A tryptophan sits on a short strand of the target, a minor capsid protein from Coriobacteriales, with helices and a loop completing the site around it. Here a 75-residue minibinder is varied against that site. Every structure and binding effect described below is a computed prediction, and none has been measured.

Target sequence: MSIAVDVITAGIDLATAPAECKRRQVLYARRCAFTMRKYVPVLETPLRSSEPVNSDYGAGILTWNTPYAARQYYEPMNHTDPATTDHWDEKCQREDGDDLREFARRLYMDY

Starting binder: MEELIKIIKELLKELEEDPHGIESIKKKIKIEDGEFYFIYDNSIFYVIIVDKNSVTMFISYDPKFVLEQLLKKLQ

The predicted pose of the binder on its target:
């Protein structure tokens, strides 16, 4: 067991009102999508721009939807912008994961 | 599909019994036209599903919420 789990559970109990839980989930999912956006390839497809119109942030669902989505996710390709990459979720986790965890902690504490 | 659902239910049970015991998970399961990644790191928790025309990510600060949303979609 960890102390971090106990703290999260206690705060979740205080903030479990349905509307407040939904608000925090929306804010967190949107922050993740925005933070990750710079890593999403933009080359020949509207992959990056497909996410906001296909996502359901309250449900915690981010969706990139183009005919090339799977290819751009798996294949290492030459990218004009070195920030963009295949497996953009993994790069976001490496580069920004701690910031996103801190953002979530502040959402939890800041209600 | 049934195998994936079983794995998700097992992970939910593990989280209830030992919420900190899962340090890092990366699982790849091929289903029909997609692959399923289950990724947990102390930084963020998410599941990613890759189909031909879509990459779908279930993400939350609460890993239980992620797994429950995923079960809802699969069932």
């Amino acid at each position: 067991m960890s102390i971090a789990v106990d703290v999260i559970t206690a705060g979740i109990d205080l903030a479990t009102a349905p509307a407040e839980c939904k608000r925090r989930q929306v804010l967190y999912a949107r922050r993740c999508a925005f933070t990750m956006r710079k890593y999403v390839p933009v080359l020949e497809t509207p992959l990056r721009s497909s996410e906001p119109v296909n996502s359901d942030y309250g449900a915690g669902i981010l969706t990139w939807n183009t005919p090339y989505a799977a290819r751009q996710y798996y294949e290492p390709m030459n990218h004009t912008d070195p920030a963009t990459t295949d497996h953009w979720d993994e790069k976001c986790q490496r580069e920004d994961g701690d910031d996103l965890r801190e953002f979530a902690r502040r959402l939890y504490m800041d209600y | 599909m049934e195998e994936l659902i079983k794995i998700i239910k097992e992970l939910l049970k593990e989280l209830e019994e030992d919420p900190h015991g899962i340090e890092s998970i990366k699982k790849k399961i091929k289903i029909e036209d997609g692959e399923f990644y289950f990724i947990y790191d102390n930084s963020i928790f998410y599941v990613i599903i890759v189909d031909k025309n879509s990459v779908t990510m279930f993400i939350s600060y609460d890993p239980k919420f992620v797994l429950e949303q995923l079960l809802k979609k699969l069932q």

In the starting model, the binder's fourth strand pairs with the target strand carrying that tryptophan, Trp64. Each variant alters the parent, meaning the best design so far. Substitutions are always in the binder, and contacts name the binder residue first.

## Variant 1

K52I, N53V and M57R are predicted to be severely damaging, and no reliable complex emerges. In the parent, loop residues 52 and 53 make backbone hydrogen bonds to the target, while Met57, on the fourth strand, rests against target Met36, Leu62 and Trp64. Burying arginine's charge there is plausibly costly, though the loop changes may contribute.

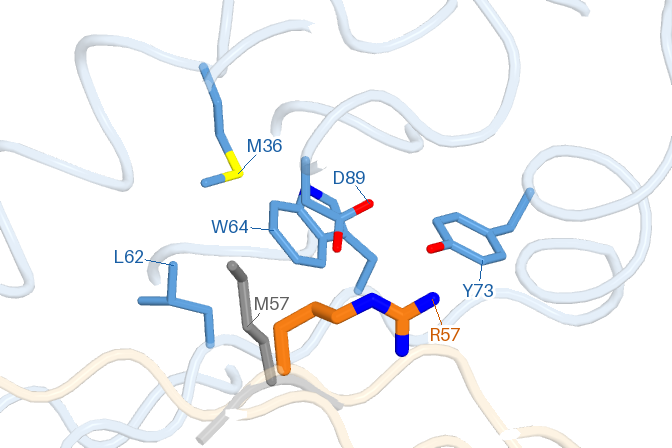
M57R near target Met36, Leu62 and Trp64, with the old side chain gray, the new one orange and target residues blue. Here and below, any dashes link polar atoms that lie close in one sampled model; the description keeps to bonds found in a majority of the models.

## Variant 2

With D18I, D41Q and I59V, predicted affinity falls. Position 18 makes no lasting contact. Gln41, on the second strand, still touches target Gln93 but loses aspartate's hydrogen bond, and Ser43 lets go of target Gly97 and Asp98. Val59, on the fourth strand, keeps isoleucine's contacts, so the polar losses may matter more.

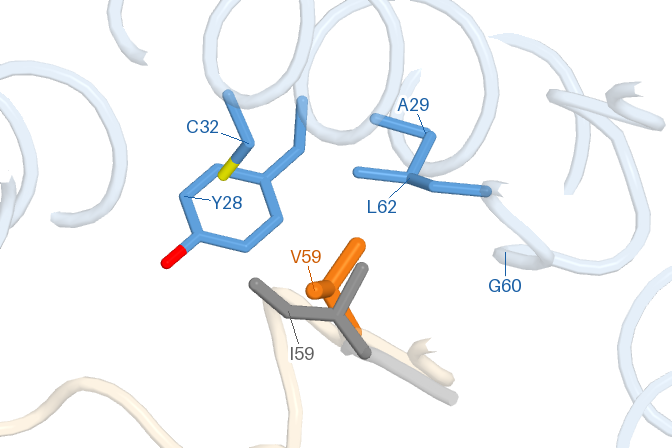
I59V with target Ala29, Cys32 and Leu62.

## Variant 3

D41N, K52M and N53S leave predicted binding essentially unchanged, so the parent stays. Asn41 preserves the hydrogen bond to target Gln93. Met52 and Ser53 still bond to target Ala70 and Thr66 through the backbone, which probably explains why different side chains serve.

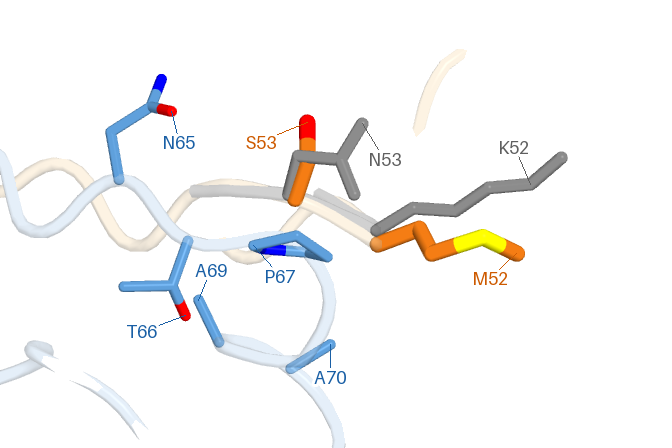
N53S and K52M beside target Thr66 and Ala70.

## Variant 4

The combination K26R, S43N, I48L and N53D is predicted to improve binding and becomes the parent. Arg26, on the first strand, retains the salt bridge to target Glu90, and Asp53 retains the backbone bond to target Thr66. Loop residue 43 trades target Gly97 and Asp98 for Arg101, while Asn42 picks up Asp98. Leu48, on the third strand, keeps target Tyr73 but gives up Asp89. No single substitution can be credited.

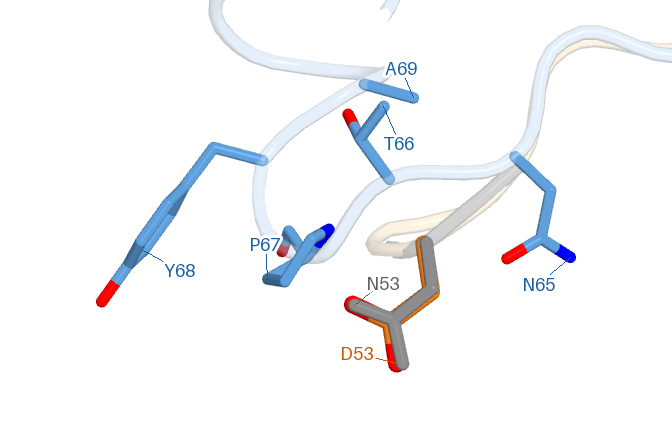
N53D beside target Thr66, Pro67 and Tyr68.

## Variant 5

Carrying L48I, S60N and F65L, this variant is expected to be a much weaker binder. Ile48 regains target Asp89, and Asn60 keeps serine's hydrogen bond to target Gln25. On the binder's second helix, however, Leu65 loses phenylalanine's packing against target Gln25 and Ala59. The smaller side chain may not span the gap.

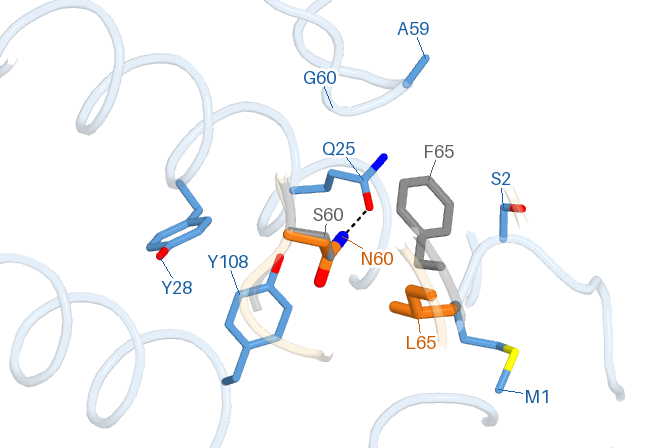
F65L and S60N near target Gln25 and Ala59.

## Variant 6

Predicted affinity falls sharply with N42D, Y46F and I59T. Asp42 swaps a hydrogen bond to target Asp98 for a salt bridge to Arg101. Phe46, on the third strand, lacks the hydroxyl that bonded to target Asp89, and the smaller, more polar Thr59 loses target Cys32 and Leu62. Either loss could outweigh the new charge pair.

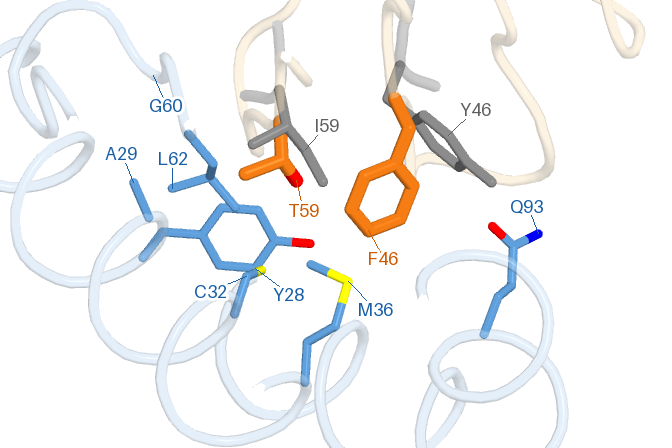
I59T and Y46F with target Cys32, Met36, Leu62 and Gln93.

## Variant 7

S54F, V55I and I59N, all on the fourth strand, are predicted to impair binding. Phe54 gains packing on target Asn65 and Ile55 adds target Ala70, but polar Asn59 exchanges target Leu62 for Tyr28. The binder shifts, and Phe65 loses both its partners. Local gains apparently fail to compensate for the disturbed fit.

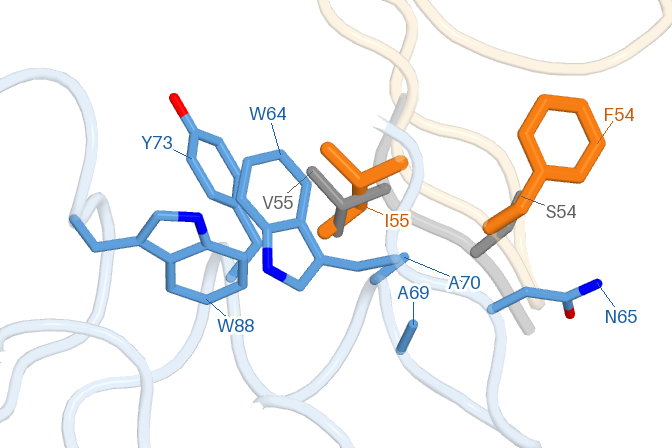
V55I and S54F near target Trp64, Asn65 and Ala70.

## Variant 8

D18Y, Y40F and N42D together are predicted to be advantageous, and all three carry forward. Positions 18 and 40 have no stable target contact before or after. Asp42 drops the bond to target Asp98 and only grazes Arg101, while Arg26 switches from target Glu90 to Gln93. These contacts do not clearly explain the gain.

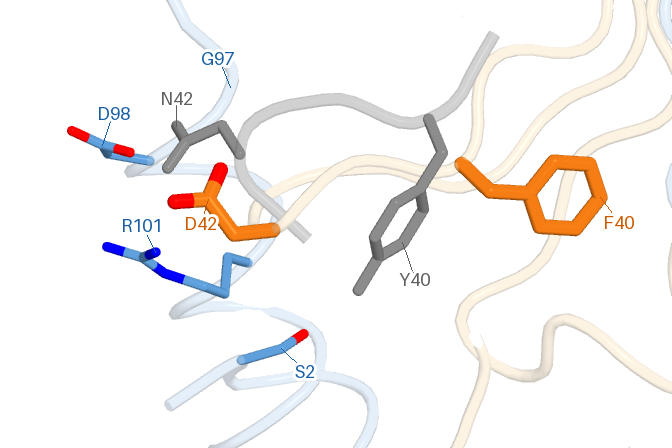
N42D and Y40F, shown with target Asp98 and Arg101.

## Variant 9

The variant with Y37K, I44L, F65N and Q69F is predicted to bind far worse. Lys37, on the second strand, replaces a hydrogen bond to target Tyr74 with a salt bridge to Glu90, and Leu44 adds target Leu100. Positions 65 and 69 both leave target Ala59 as the binder moves, suggesting that its second helix has lost its seat.

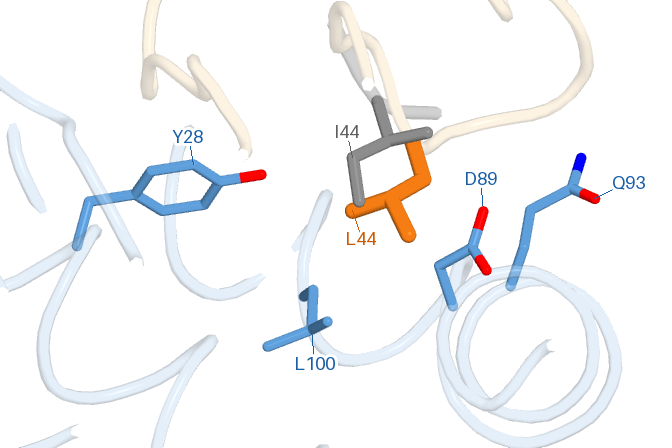
I44L with target Gln93 and Leu100.

## Variant 10

L48M, D53Q, Y61R and F65P are predicted to impair binding greatly. Met48 adds target Asp89, and Gln53 keeps its backbone bond. In the loop after the fourth strand, Arg61 loses tyrosine's hydrogen bond to target Arg24, a residue its charge may repel. Pro65, poorly suited to a helix, abandons target Gln25 and Ala59, and the pose changes.

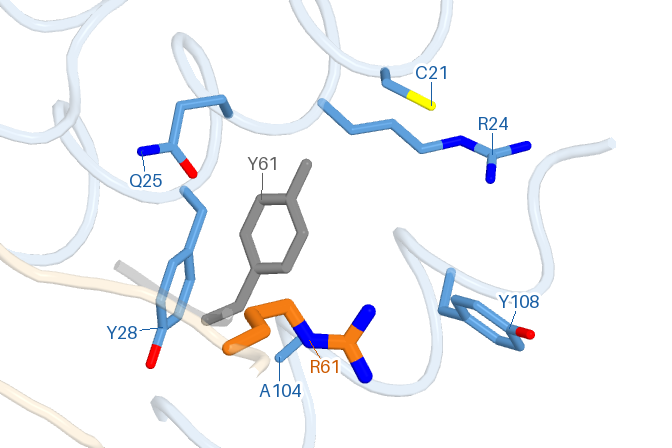
Y61R among target Arg24, Tyr28 and Tyr108.

## Variant 11

H20K, D42N and F65H bring a large fall in predicted affinity. Position 20 stays off the interface, and Asn42 hydrogen-bonds to target Arg101. His65 lies against target Leu14 instead of Gln25 and Ala59 in a displaced binder. A smaller, more polar ring seems an inadequate stand-in for phenylalanine.

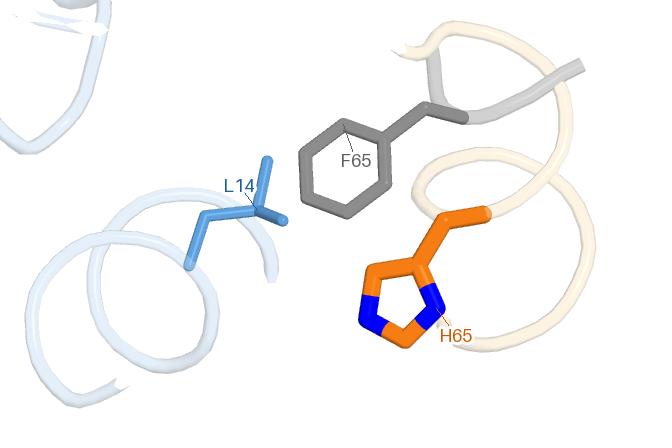
F65H near target Leu14, with the old binder laid onto the new pose.

## Variant 12

I8V, I49L and D51K are predicted to be tolerated, with no clear gain, and are not adopted. Positions 8 and 49 make no persistent target contact, and position 51, on the third strand, merely brushes target Ala70 with either charge. Nearby, Asp53 gains target Pro67 and Tyr68, while Val55 loses target Tyr73.

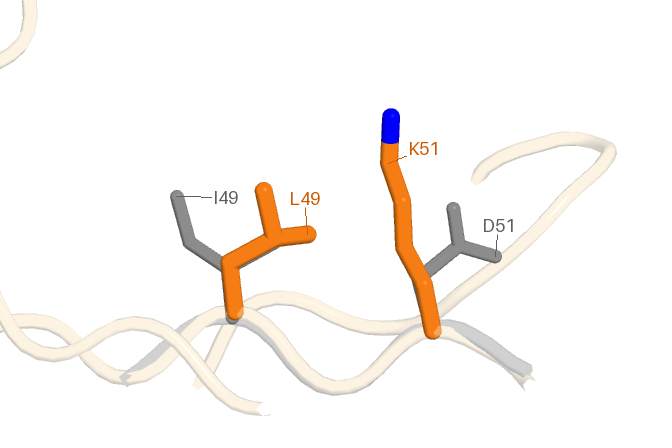
D51K and I49L, with no target residue close enough to draw.

## Variant 13

With D53N, V55P and Y61F, the design is expected to be a far weaker binder. Asn53 loses the backbone bond to target Thr66, and Phe61 loses the hydrogen bond to target Arg24. Pro55 keeps a backbone bond to target Trp64 but leaves Trp88, and the binder shifts. Proline has no amide hydrogen and may distort the strand, especially since asparagine held the bond at 53 in the starting design.

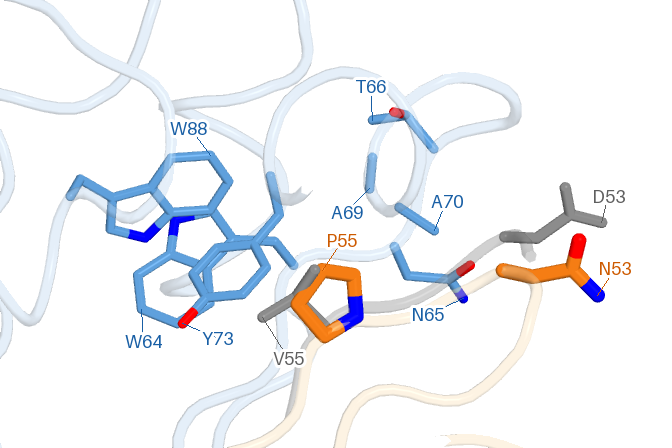
V55P and D53N near target Trp64, Thr66 and Trp88.

## Variant 14

K52R, I59Y and F65L are predicted to be very damaging. Arg52 keeps its backbone bonds and adds target Tyr68. Bulky Tyr59 reaches target Tyr28 and Met36 but loses the backbone bond to Gln25, while Leu65 ends up on target Leu14 in an altered pose. Crowding at 59 and the missing ring at 65 are both plausible causes.

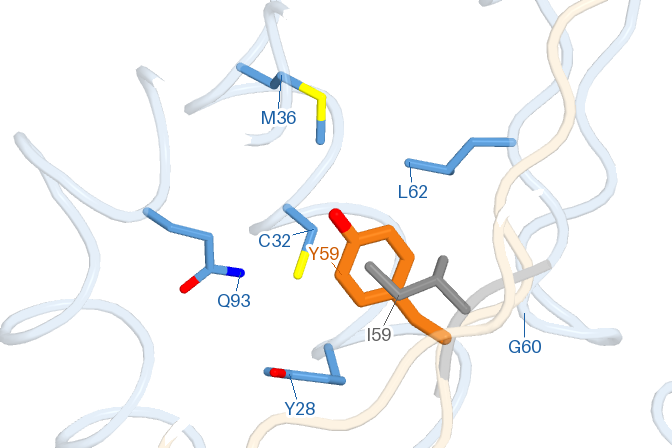
I59Y among target Tyr28, Cys32, Met36 and Leu62.

## Variant 15

Predicted affinity rises with M1S, E2K and D51K, making this the new parent. The first two positions have no steady contact with the target, and Lys51 only skims target Ala70. Lys52 and Asp53 engage target Tyr68, and Asp53 also meets Pro67. Similar contacts brought no gain in variant 12, so they do not account for the improvement.

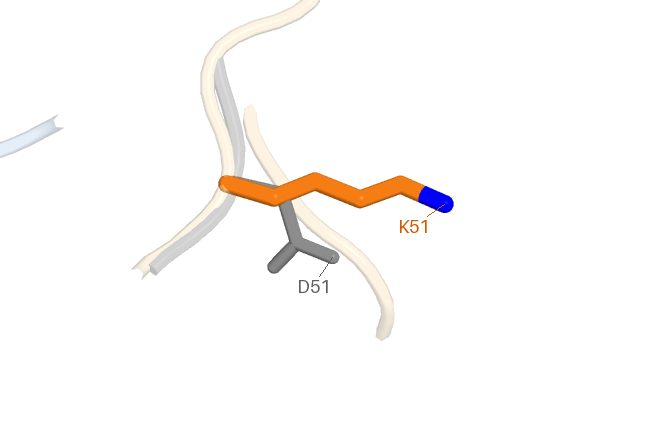
D51K, with no target residue near enough to show.

## Variant 16

The K52H, S54D and F58D variant is predicted to bind much worse. His52 keeps its bond to target Ala70 but loses Tyr68 and Ala69. Position 54 remains in marginal contact, and Asp58 forfeits phenylalanine's packing on target Ile61. Two new charges on the pairing strand, one replacing a hydrophobic contact, probably hurt.

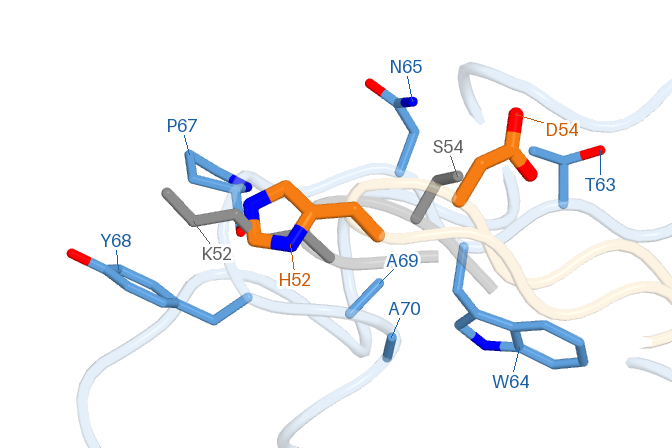
K52H and S54D beside target Asn65, Tyr68 and Ala70.

## What the predictions favor

The best design is variant 15, which combines M1S, E2K, D18Y, K26R, Y40F, N42D, S43N, I48L, D51K and N53D. Its interface is confidently modelled, and it is predicted to bind far better than the starting design.

Final binder: SKELIKIIKELLKELEEYPHGIESIRKKIKIEDGEFYFIFDDNIFYVLIVKKDSVTMFISYDPKFVLEQLLKKLQ

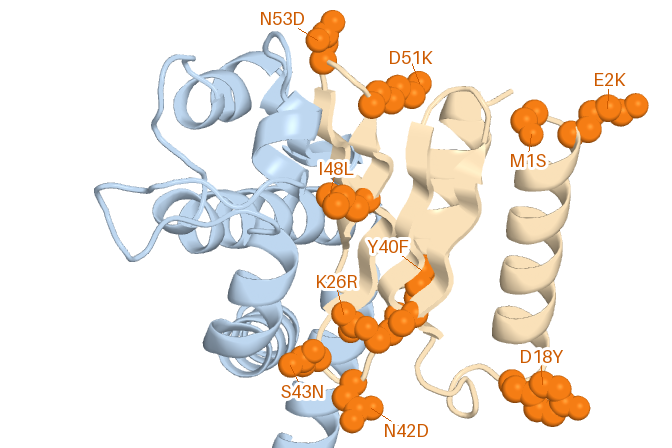
The final complex, with the target pale blue, the binder pale orange and side chains that differ from the start as orange spheres.

Because substitutions came in groups, preferences at single positions remain inferences. The predictions favor a binder strand that pairs with target Gly60, Leu62 and Trp64 and carries hydrophobic side chains: Val55 against Trp64 and Trp88, Met57 against Met36 and Leu62, Phe58 against Ile61, and Ile59 against Cys32 and Leu62.

On one flank, they favor aromatic residues, with binder Tyr61 bonding to target Arg24 and Phe65 resting on target Gln25 and Ala59. Every variant replacing Phe65 is predicted to bind far worse. On the other, binder Leu48 and Val50 cover target Tyr73, while hydrogen-bonding side chains link Tyr46 to target Asp89, Glu35 and Tyr37 to target Tyr74, and Arg26, Asp41 and Asn43 to target Gln93. Binder positions 52 and 53 bond mainly through the backbone and accept some variety.

The models argue against charge or proline in the pairing strand, resizing Ile59 or making it polar, and removing the hydroxyls of binder Tyr46 and Tyr61.